Side-chain swaps in a minibinder against a bacterial SRPBCC family protein

Target sequence: MNMNNDAHGTLLAADTIRLQRTLPGPVERVWRYLTEPELRRQWLAGGAFGAPGDRHELVFRNNSLTENDEPAPAKYADMADEVRIHGRVVECTPHERLVITWNENDEGVGSEVAFELQPRGSEVELTLTHSRLPSRDSMLSVAGGWHAHLRVLIARLRDETPPGLWASFNQLEAEYDRLIPQATDPAAA

Starting binder, 66 residues: MTREQAERRLRELRRRVDAADGPEDAARARAAFMLFLFLLQPNAPRAERERYRRRLEALRRELDEK

Co-folded model of the target and the binder:
């Protein structure tokens, strides 16, 4: 059952966002979409992981990721489409948990994203937690970015046409800008 | 991302900010800014990374004024 399978991410802390999704199973297939470059590039990024501790590159081609995207982004895809970021595998427990650093600099400083999988009958519950985010702008960007990419993942796992990545991000930017508090709001418990 | 990729993306962001006219253009520029931040971290010395950060902050301020 996929009702509410597009909920906004949750702020777990000032530096941490979580998203949860129900994915088609089995869990072994979902794991391949996280770990195998050819499958991962269909919804996120190519690039092979190394052994834990080894540096890897993720290769994004966001302007050509989805078929029915905004016309303006398609014009720019050929010039600036490919982006590479660096990271390392921190933890890897097959079919259960993958933790990688995100956009790690030369000093080993970066944020961290954890993918946790739990089989639920014929489906898989994914919990994605991105932590050590350094600013509100990064929180907004990460929440919107993962939300948009998870829409693509779900569509690919269902062999369906995904929504356009740019179209999704345009929508989600405004929504998350309202949801993520400005730094000066002391109140809200 | 390489230095060359970062400079290309910043030029694109600059063009979008400069050309933005009306709410729809501003929204597209904000989305491009957000996707760049999702992927941002040039593989470069710390001082160069700080210059990119300052340039992005300036672009964000200009965009917020539109």
């Amino acid at each position: 059952m996929n009702m509410n399978n597009d909920a906004h991410g949750t702020l777990l802390a000032a530096d941490t966002i979580r998203l949860q999704r129900t994915l088609p199973g089995p869990v072994e297939r979902v794991w391949r979409y996280l770990t195998e470059p050819e499958l991962r590039r269909q919804w996120l990024a190519g690039g092979a992981f190394g052994a834990p501790g080894d540096r890897h590159e993720l290769v994004f081609r966001n302007n050509s990721l989805t078929e029915n995207d905004e016309p303006a982004p398609a014009k720019y895809a050929d010039m600036a489409d490919e982006v590479r970021i660096h990271g390392r595998v921190v933890e890897c427990t097959p079919h259960e948990r993958l933790v990688i650093t995100w956009n790690e600099n030369d000093e080993g400083v970066g944020s961290e994203v954890a993918f946790e999988l739990q089989p639920r009958g014929s489906e898989v519950e994914l919990t994605l937690t991105h932590s050590r985010l350094p600013s509100r702008d990064s929180m907004l960007s990460v929440a919107g970015g993962w939300h948009a990419h998870l829409r693509v993942l779900i569509a690919r796992l269902r062999d369906e046409t995904p929504p356009g990545l740019w179209a999704s991000f345009n929508q989600l930017e405004a929504e998350y800008d309202r949801l993520i508090p400005q730094a000066t709001d002391p109140a809200a418990a | 991302m390489t230095r060359e990729q970062a400079e290309r993306r910043l030029r694109e962001l600059r063009r979008r900010v400069d050309a933005a006219d009306g709410p729809e253009d501003a929204a597209r520029a904000r989305a491009a800014f957000m996707l760049f931040l999702f992927l941002l971290q040039p593989n470069a010395p710390r001082a160069e990374r700080e210059r990119y950060r300052r340039r992005l902050e300036a672009l964000r301020r200009e965009l917020d004024e539109k």

The site takes in target helices bearing Tyr76, Asp78, Ser141 and Trp166, strands bearing Phe60, Val83 and Trp102, and loops around Met79 and Asn105. All structures here are computed models, and the binding outcomes are predicted from them, with nothing measured. The starting binder has no reliably modeled position on the target.

1. Which binds more strongly, the starting binder or its Met1 to Asp mutant? The starting binder is predicted to. The swap puts an acid in place of a hydrophobic side chain at the binder's amino terminus. Neither version docks reliably, so contacts cannot explain the drop.

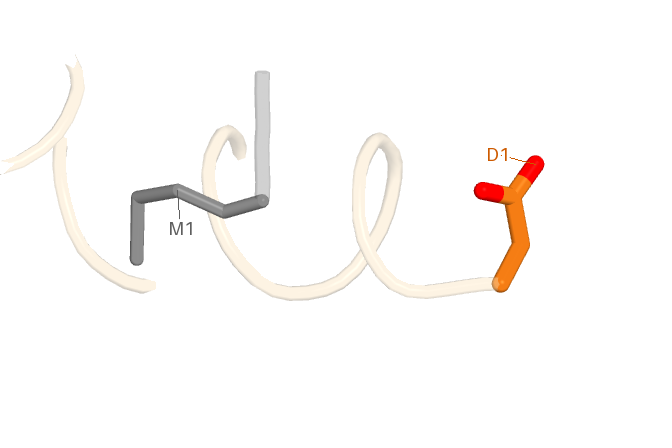
Met1 to Asp, with the old binder overlaid on the new pose and no target residue near enough to draw; close-ups show old side chains in gray, new ones in orange and target residues in blue. Each close-up shows one of several predicted models, with close polar atoms joined by dashes; the discussion ignores those that don't recur across predictions.

2. How does binding shift, if at all, with Phe38 to Tyr? Predicted binding shifts downward. This adds a hydroxyl to a ring in the binder's second helix. Burying a hydroxyl without a partner can be costly, but with both poses uncertain, that is only a guess.

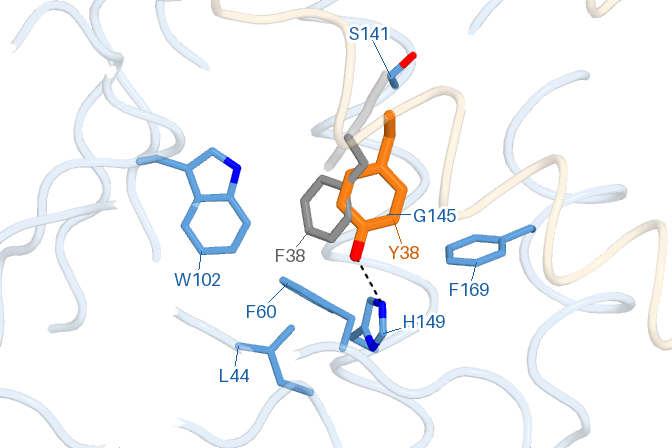
Phe38 to Tyr, with target residues including Phe60, Trp102 and His149.

3. The Glu12 to Met mutant binds better than the best design so far: agree or disagree? Disagree; the prediction is about equal. The binder's first helix loses a negative charge, but there is still no dependable pose, and the swap is not kept.

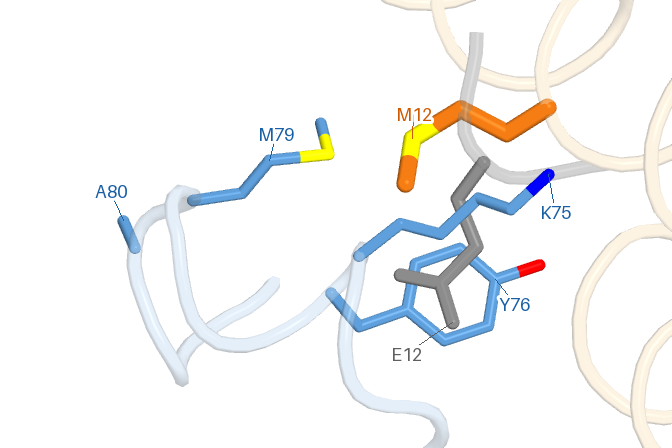
Glu12 to Met, with target Lys75, Tyr76, Met79 and Ala80.

4. Rank Ala44 to Leu against the best design so far: which binds more strongly? Neither; they look equivalent in the models. A larger hydrophobic side chain in this binder loop leaves the docking unresolved, and Ala44 stays.

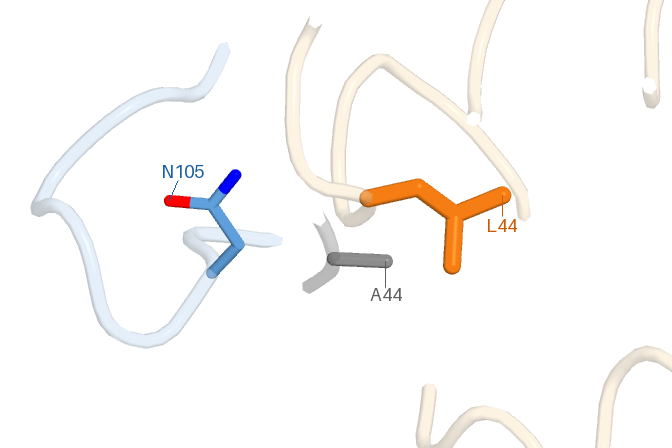
Ala44 to Leu, with the old binder overlaid on the new pose, and target Asn105.

5. What happens to binding with Gln41 to Asn? It is predicted to weaken. The swap keeps the amide in the same binder loop but shortens its reach by a carbon. Neither pose is firm enough to suggest a cause, and the starting binder remains the best design so far.

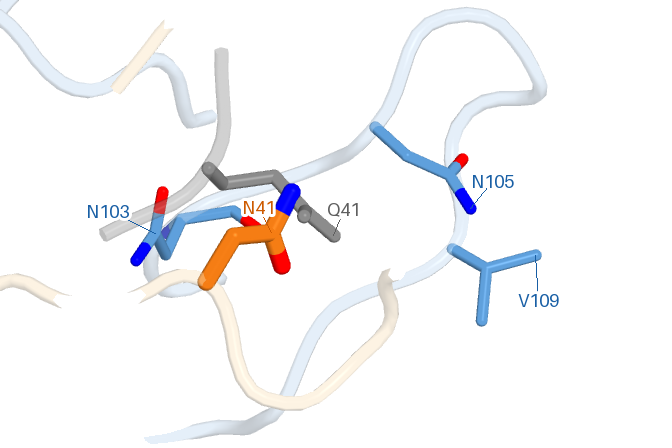
Gln41 to Asn, with target Asn103, Asn105 and Val109.

6. Leu37 to Met makes a better binder: agree or disagree? Agree, it is predicted to bind better. The design now has a credible pose, with Met37 of its second helix resting against target Asp137. Methionine is unbranched and flexible, which may let it lie along this polar helix more easily than leucine. The swap is carried forward.

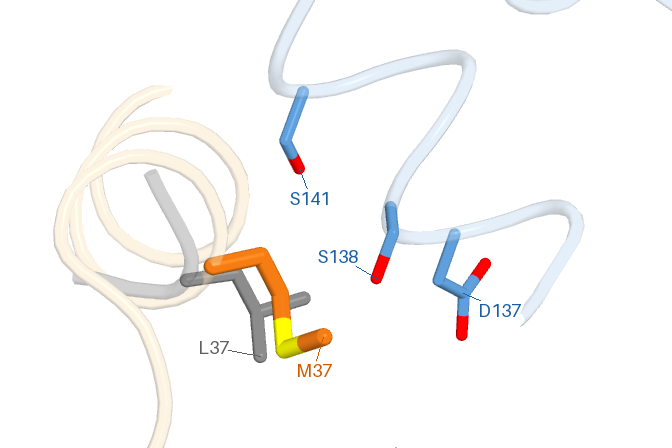
Leu37 to Met, with target Asp137, Ser138 and Ser141.

7. Which binds more strongly, the Arg9 to Lys mutant or the best design so far? The mutant appears far stronger in the models. Arg9, in the binder's first helix, forms salt bridges with target Asp78 and Asp81, whereas Lys9 only grazes target Met79. Elsewhere, binder Ala31 leaves target Trp166, but the backbone of binder Ala44 gains a hydrogen bond to target Asn105. Binder Arg49 also settles against Asn105 and bonds to the target's Asn103 backbone. Giving up the salt bridges may free the binder to sit better against this loop. Lys9 is kept.

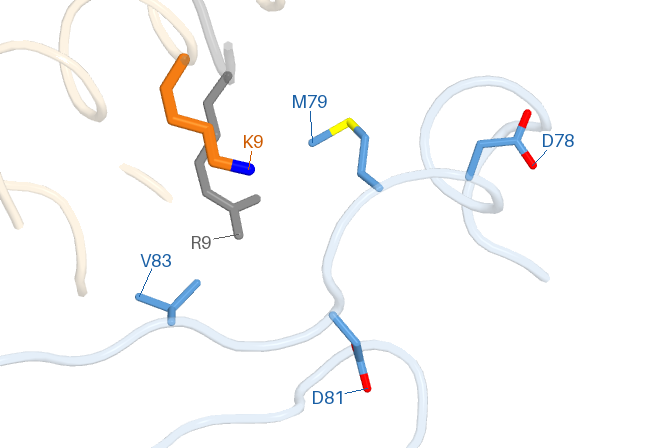
Arg9 to Lys, with target Asp78, Met79, Asp81 and Val83.

8. How does binding shift with Lys9 to Phe and Leu39 to Met together? It shifts far downward in the prediction. Before the swaps, Lys9 brushes target Met79, while Leu39, at the end of the second helix, packs against target Phe60 and Val83 and makes a backbone hydrogen bond to target Asn103. Afterward no reliable pose remains. A ring may suit the acidic surroundings of position 9 poorly, or methionine may fit the hydrophobic patch less well; the pair cannot separate these ideas.

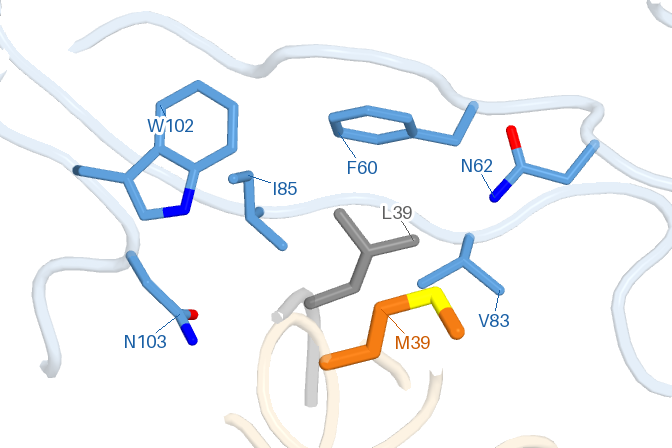
Leu39 to Met, with target residues including Phe60, Val83, Ile85 and Trp102.

9. Glu12 to Arg with Arg46 to Glu improves on the best design so far: agree or disagree? Agree, the models favor this mutant. Arg12 retains the contact Glu12 has with target Met79 and adds a salt bridge to target Asp78, a plausible benefit of reversing the charge beside an acid. In the third helix, Arg46 only skims target Asn105, while Glu46 lies against target Val109.

Binder Ala31 regains target Trp166, and binder Leu39 extends to target Ile85 and Trp102. Binder Leu35 leaves target Phe169, and binder Phe38 and Gln41 lose their contacts with target Asn103. Both swaps are carried forward, and neither can be credited alone.

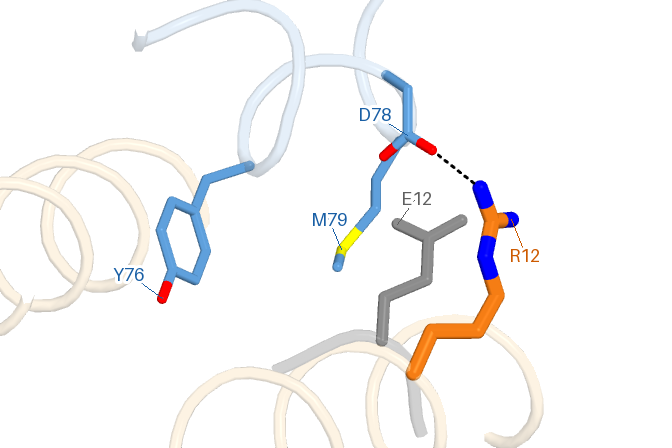
Glu12 to Arg, with target Tyr76, Asp78 and Met79.

10. Rank Leu56 to Phe against the best design so far: which is stronger? The best design so far is predicted to bind more strongly. Neither side chain at this third-helix position touches the target consistently. Binder Met34 and Phe38 even gain contacts around target Ser141, so the contacts do not account for the decline.

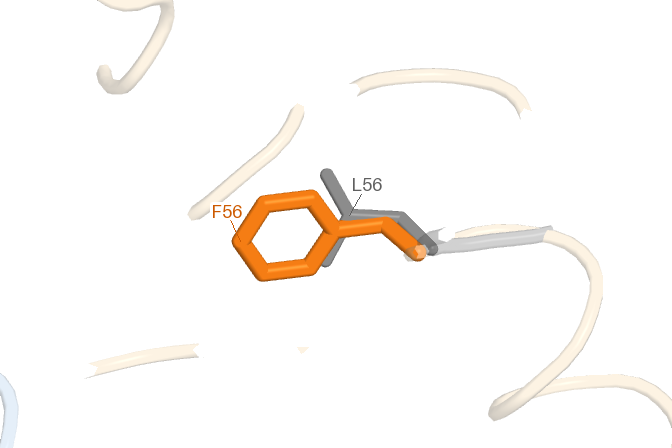
Leu56 to Phe, with no target residue near enough to draw.

11. Does binding move with Met34 to Ser? It is predicted to fall steeply. From the second helix, Met34 spans target Ser141, Gly144, Phe169 and Glu173; serine reaches only Glu173. Binder Phe38 and Gln41 pick up contacts, but binder Leu39 loses target Ile85 and Trp102, and binder Arg16 loses its salt bridge to target Asp78. A long nonpolar side chain probably fills the space beside the target's glycine, which a small polar one leaves open.

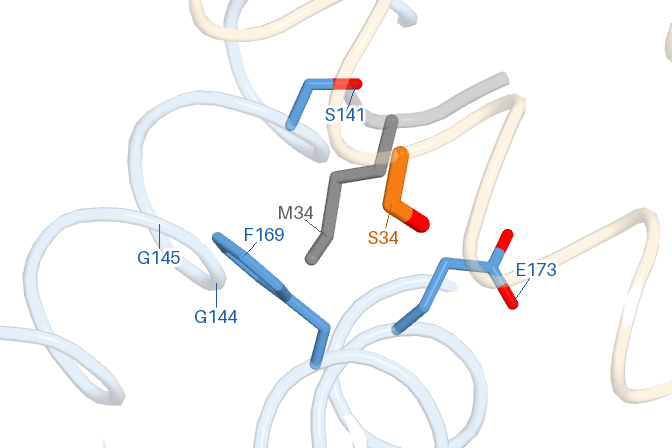
Met34 to Ser, with target Ser141, Gly144, Gly145, Phe169 and Glu173.

12. The Arg49 to Met mutant is the better binder: agree or disagree? Disagree; it is predicted to bind worse. Both side chains extend from the third helix to lie against target Asn105, but only arginine hydrogen bonds to the target backbone at Asn103 and Val109. Losing those bonds likely matters. Binder Phe38 and Gln41 regain target Asn103, while binder Arg16 loses its bonds to target Lys75 and Asp78, and binder Leu35 leaves target Ala80.

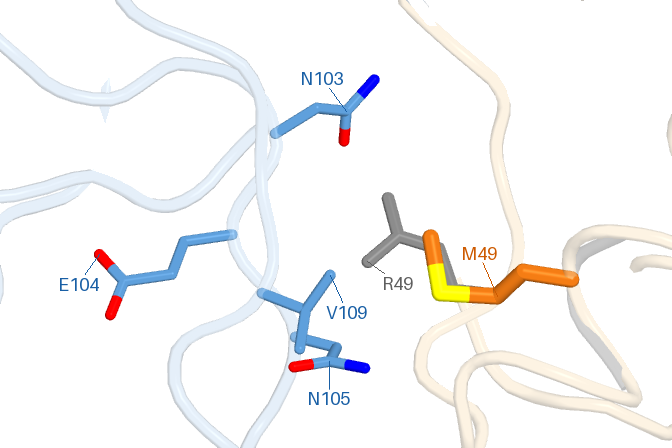
Arg49 to Met, with target Asn103, Glu104, Asn105 and Val109.

13. Which binds more strongly, the best design so far or a mutant with Met37 to Gly and Leu39 to Met? The prediction favors the best design so far. Met37 packs against target Asp137 and Ser141, whereas glycine scarcely meets target Ser141 and Val142. Met39 holds on to target Phe60 and Val83 but lacks leucine's contacts with Ile85 and Trp102 and its backbone bond to Asn103.

New contacts, including a salt bridge from binder Arg60 to target Asp137, come with lost bonds from binder Arg16 and Glu57. Thinner packing at either swapped position could be responsible, and glycine may also loosen the helix.

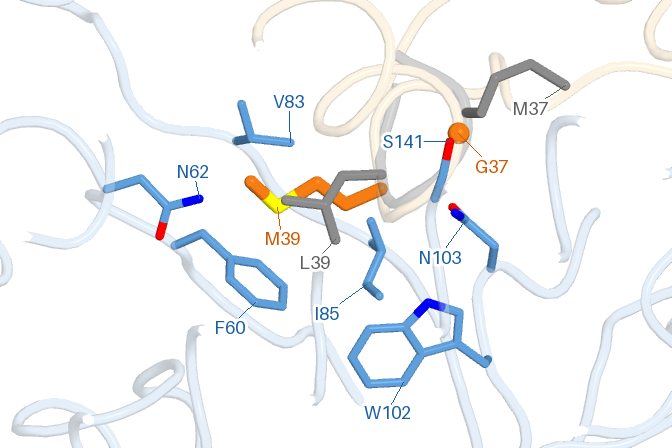
Leu39 to Met and Met37 to Gly, with target residues including Phe60, Val83, Trp102 and Ser141.

14. How does binding shift, if at all, with Leu40 to Ile? The models show no real shift. Either isomer packs against target Val83 from the binder's loop, suggesting some tolerance of shape here. The salt bridge between binder Arg16 and target Asp78 disappears without evident cost, so its loss alone may not explain the declines in other mutants. Leu40 stays.

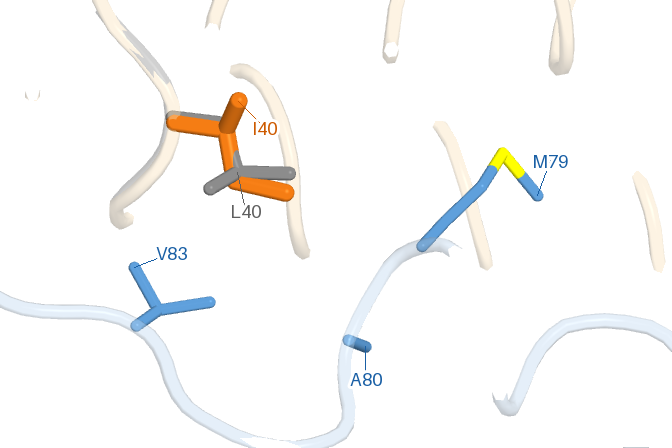
Leu40 to Ile, with target Met79, Ala80 and Val83.

15. Ala32 to Gly with Pro45 to Asp gives a better binder: agree or disagree? Disagree; predicted binding is far worse. Ala32, in the second helix, packs against target Tyr76, while glycine only brushes target Met79 and Trp166. Loop position 45 makes glancing contact with target Asn105 and Glu107 either way.

Binder Arg60 gains a salt bridge to target Asp137, but binder Arg16 loses its bonds to target Lys75 and Asp78, and binder Leu35 leaves target Ala80. The missing methyl, a more flexible backbone or a new acid near target Glu107 could each contribute.

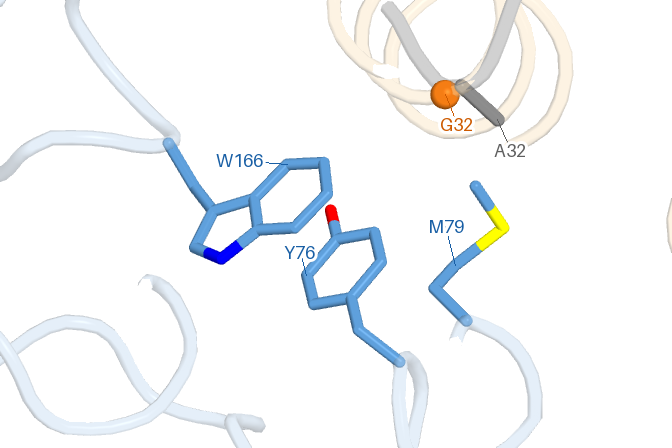
Ala32 to Gly, with target Tyr76, Met79 and Trp166.

The best design overall is the mutant from step 9, carrying Arg9 to Lys, Glu12 to Arg, Leu37 to Met and Arg46 to Glu. It has a confidently modeled interface and is predicted to bind far better than the starting binder.

Final binder: MTREQAERKLRRLRRRVDAADGPEDAARARAAFMLFMFLLQPNAPEAERERYRRRLEALRRELDEK

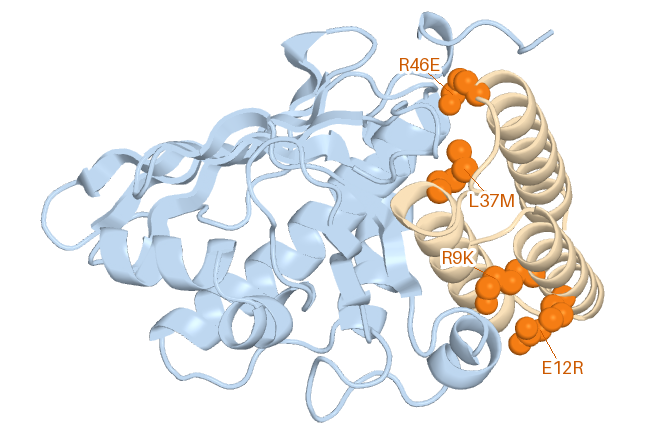
The whole final complex, with the target pale blue, the binder pale orange and side chains that differ from the start as orange spheres.

What does this target want from a binder? The predictions favor a hydrophobic second helix at the center of the interface. Binder Met34 supplies length beside target Gly144 and Phe169, and Met37 lies along target Asp137 and Ser141. Binder Phe38 sets a ring among target Trp102, Trp146 and His149, while Leu39 covers target Phe60, Val83, Ile85 and Trp102. Binder Ala31 and Ala32 fit against target Trp166 and Tyr76, and position 40 accepts leucine or isoleucine.

Around that center, the models favor polar partners. Binder Arg49 bonds to the target backbone at Asn103 and Val109, and binder Arg12 and Arg16 pair with target Asp78, though the benefit of Arg12 is seen only alongside Glu46. At position 9, lysine is preferred to arginine despite giving up salt bridges.

The predictions argue against serine at 34, methionine at 49 and phenylalanine at 56. They also disfavor Asp1, Tyr38 and Asn41, although these are compared only without a reliable pose. Glycine at 32 or 37, Met39, Phe9 and Asp45 call for caution too, but each appears only in paired swaps, so its own cost is unknown.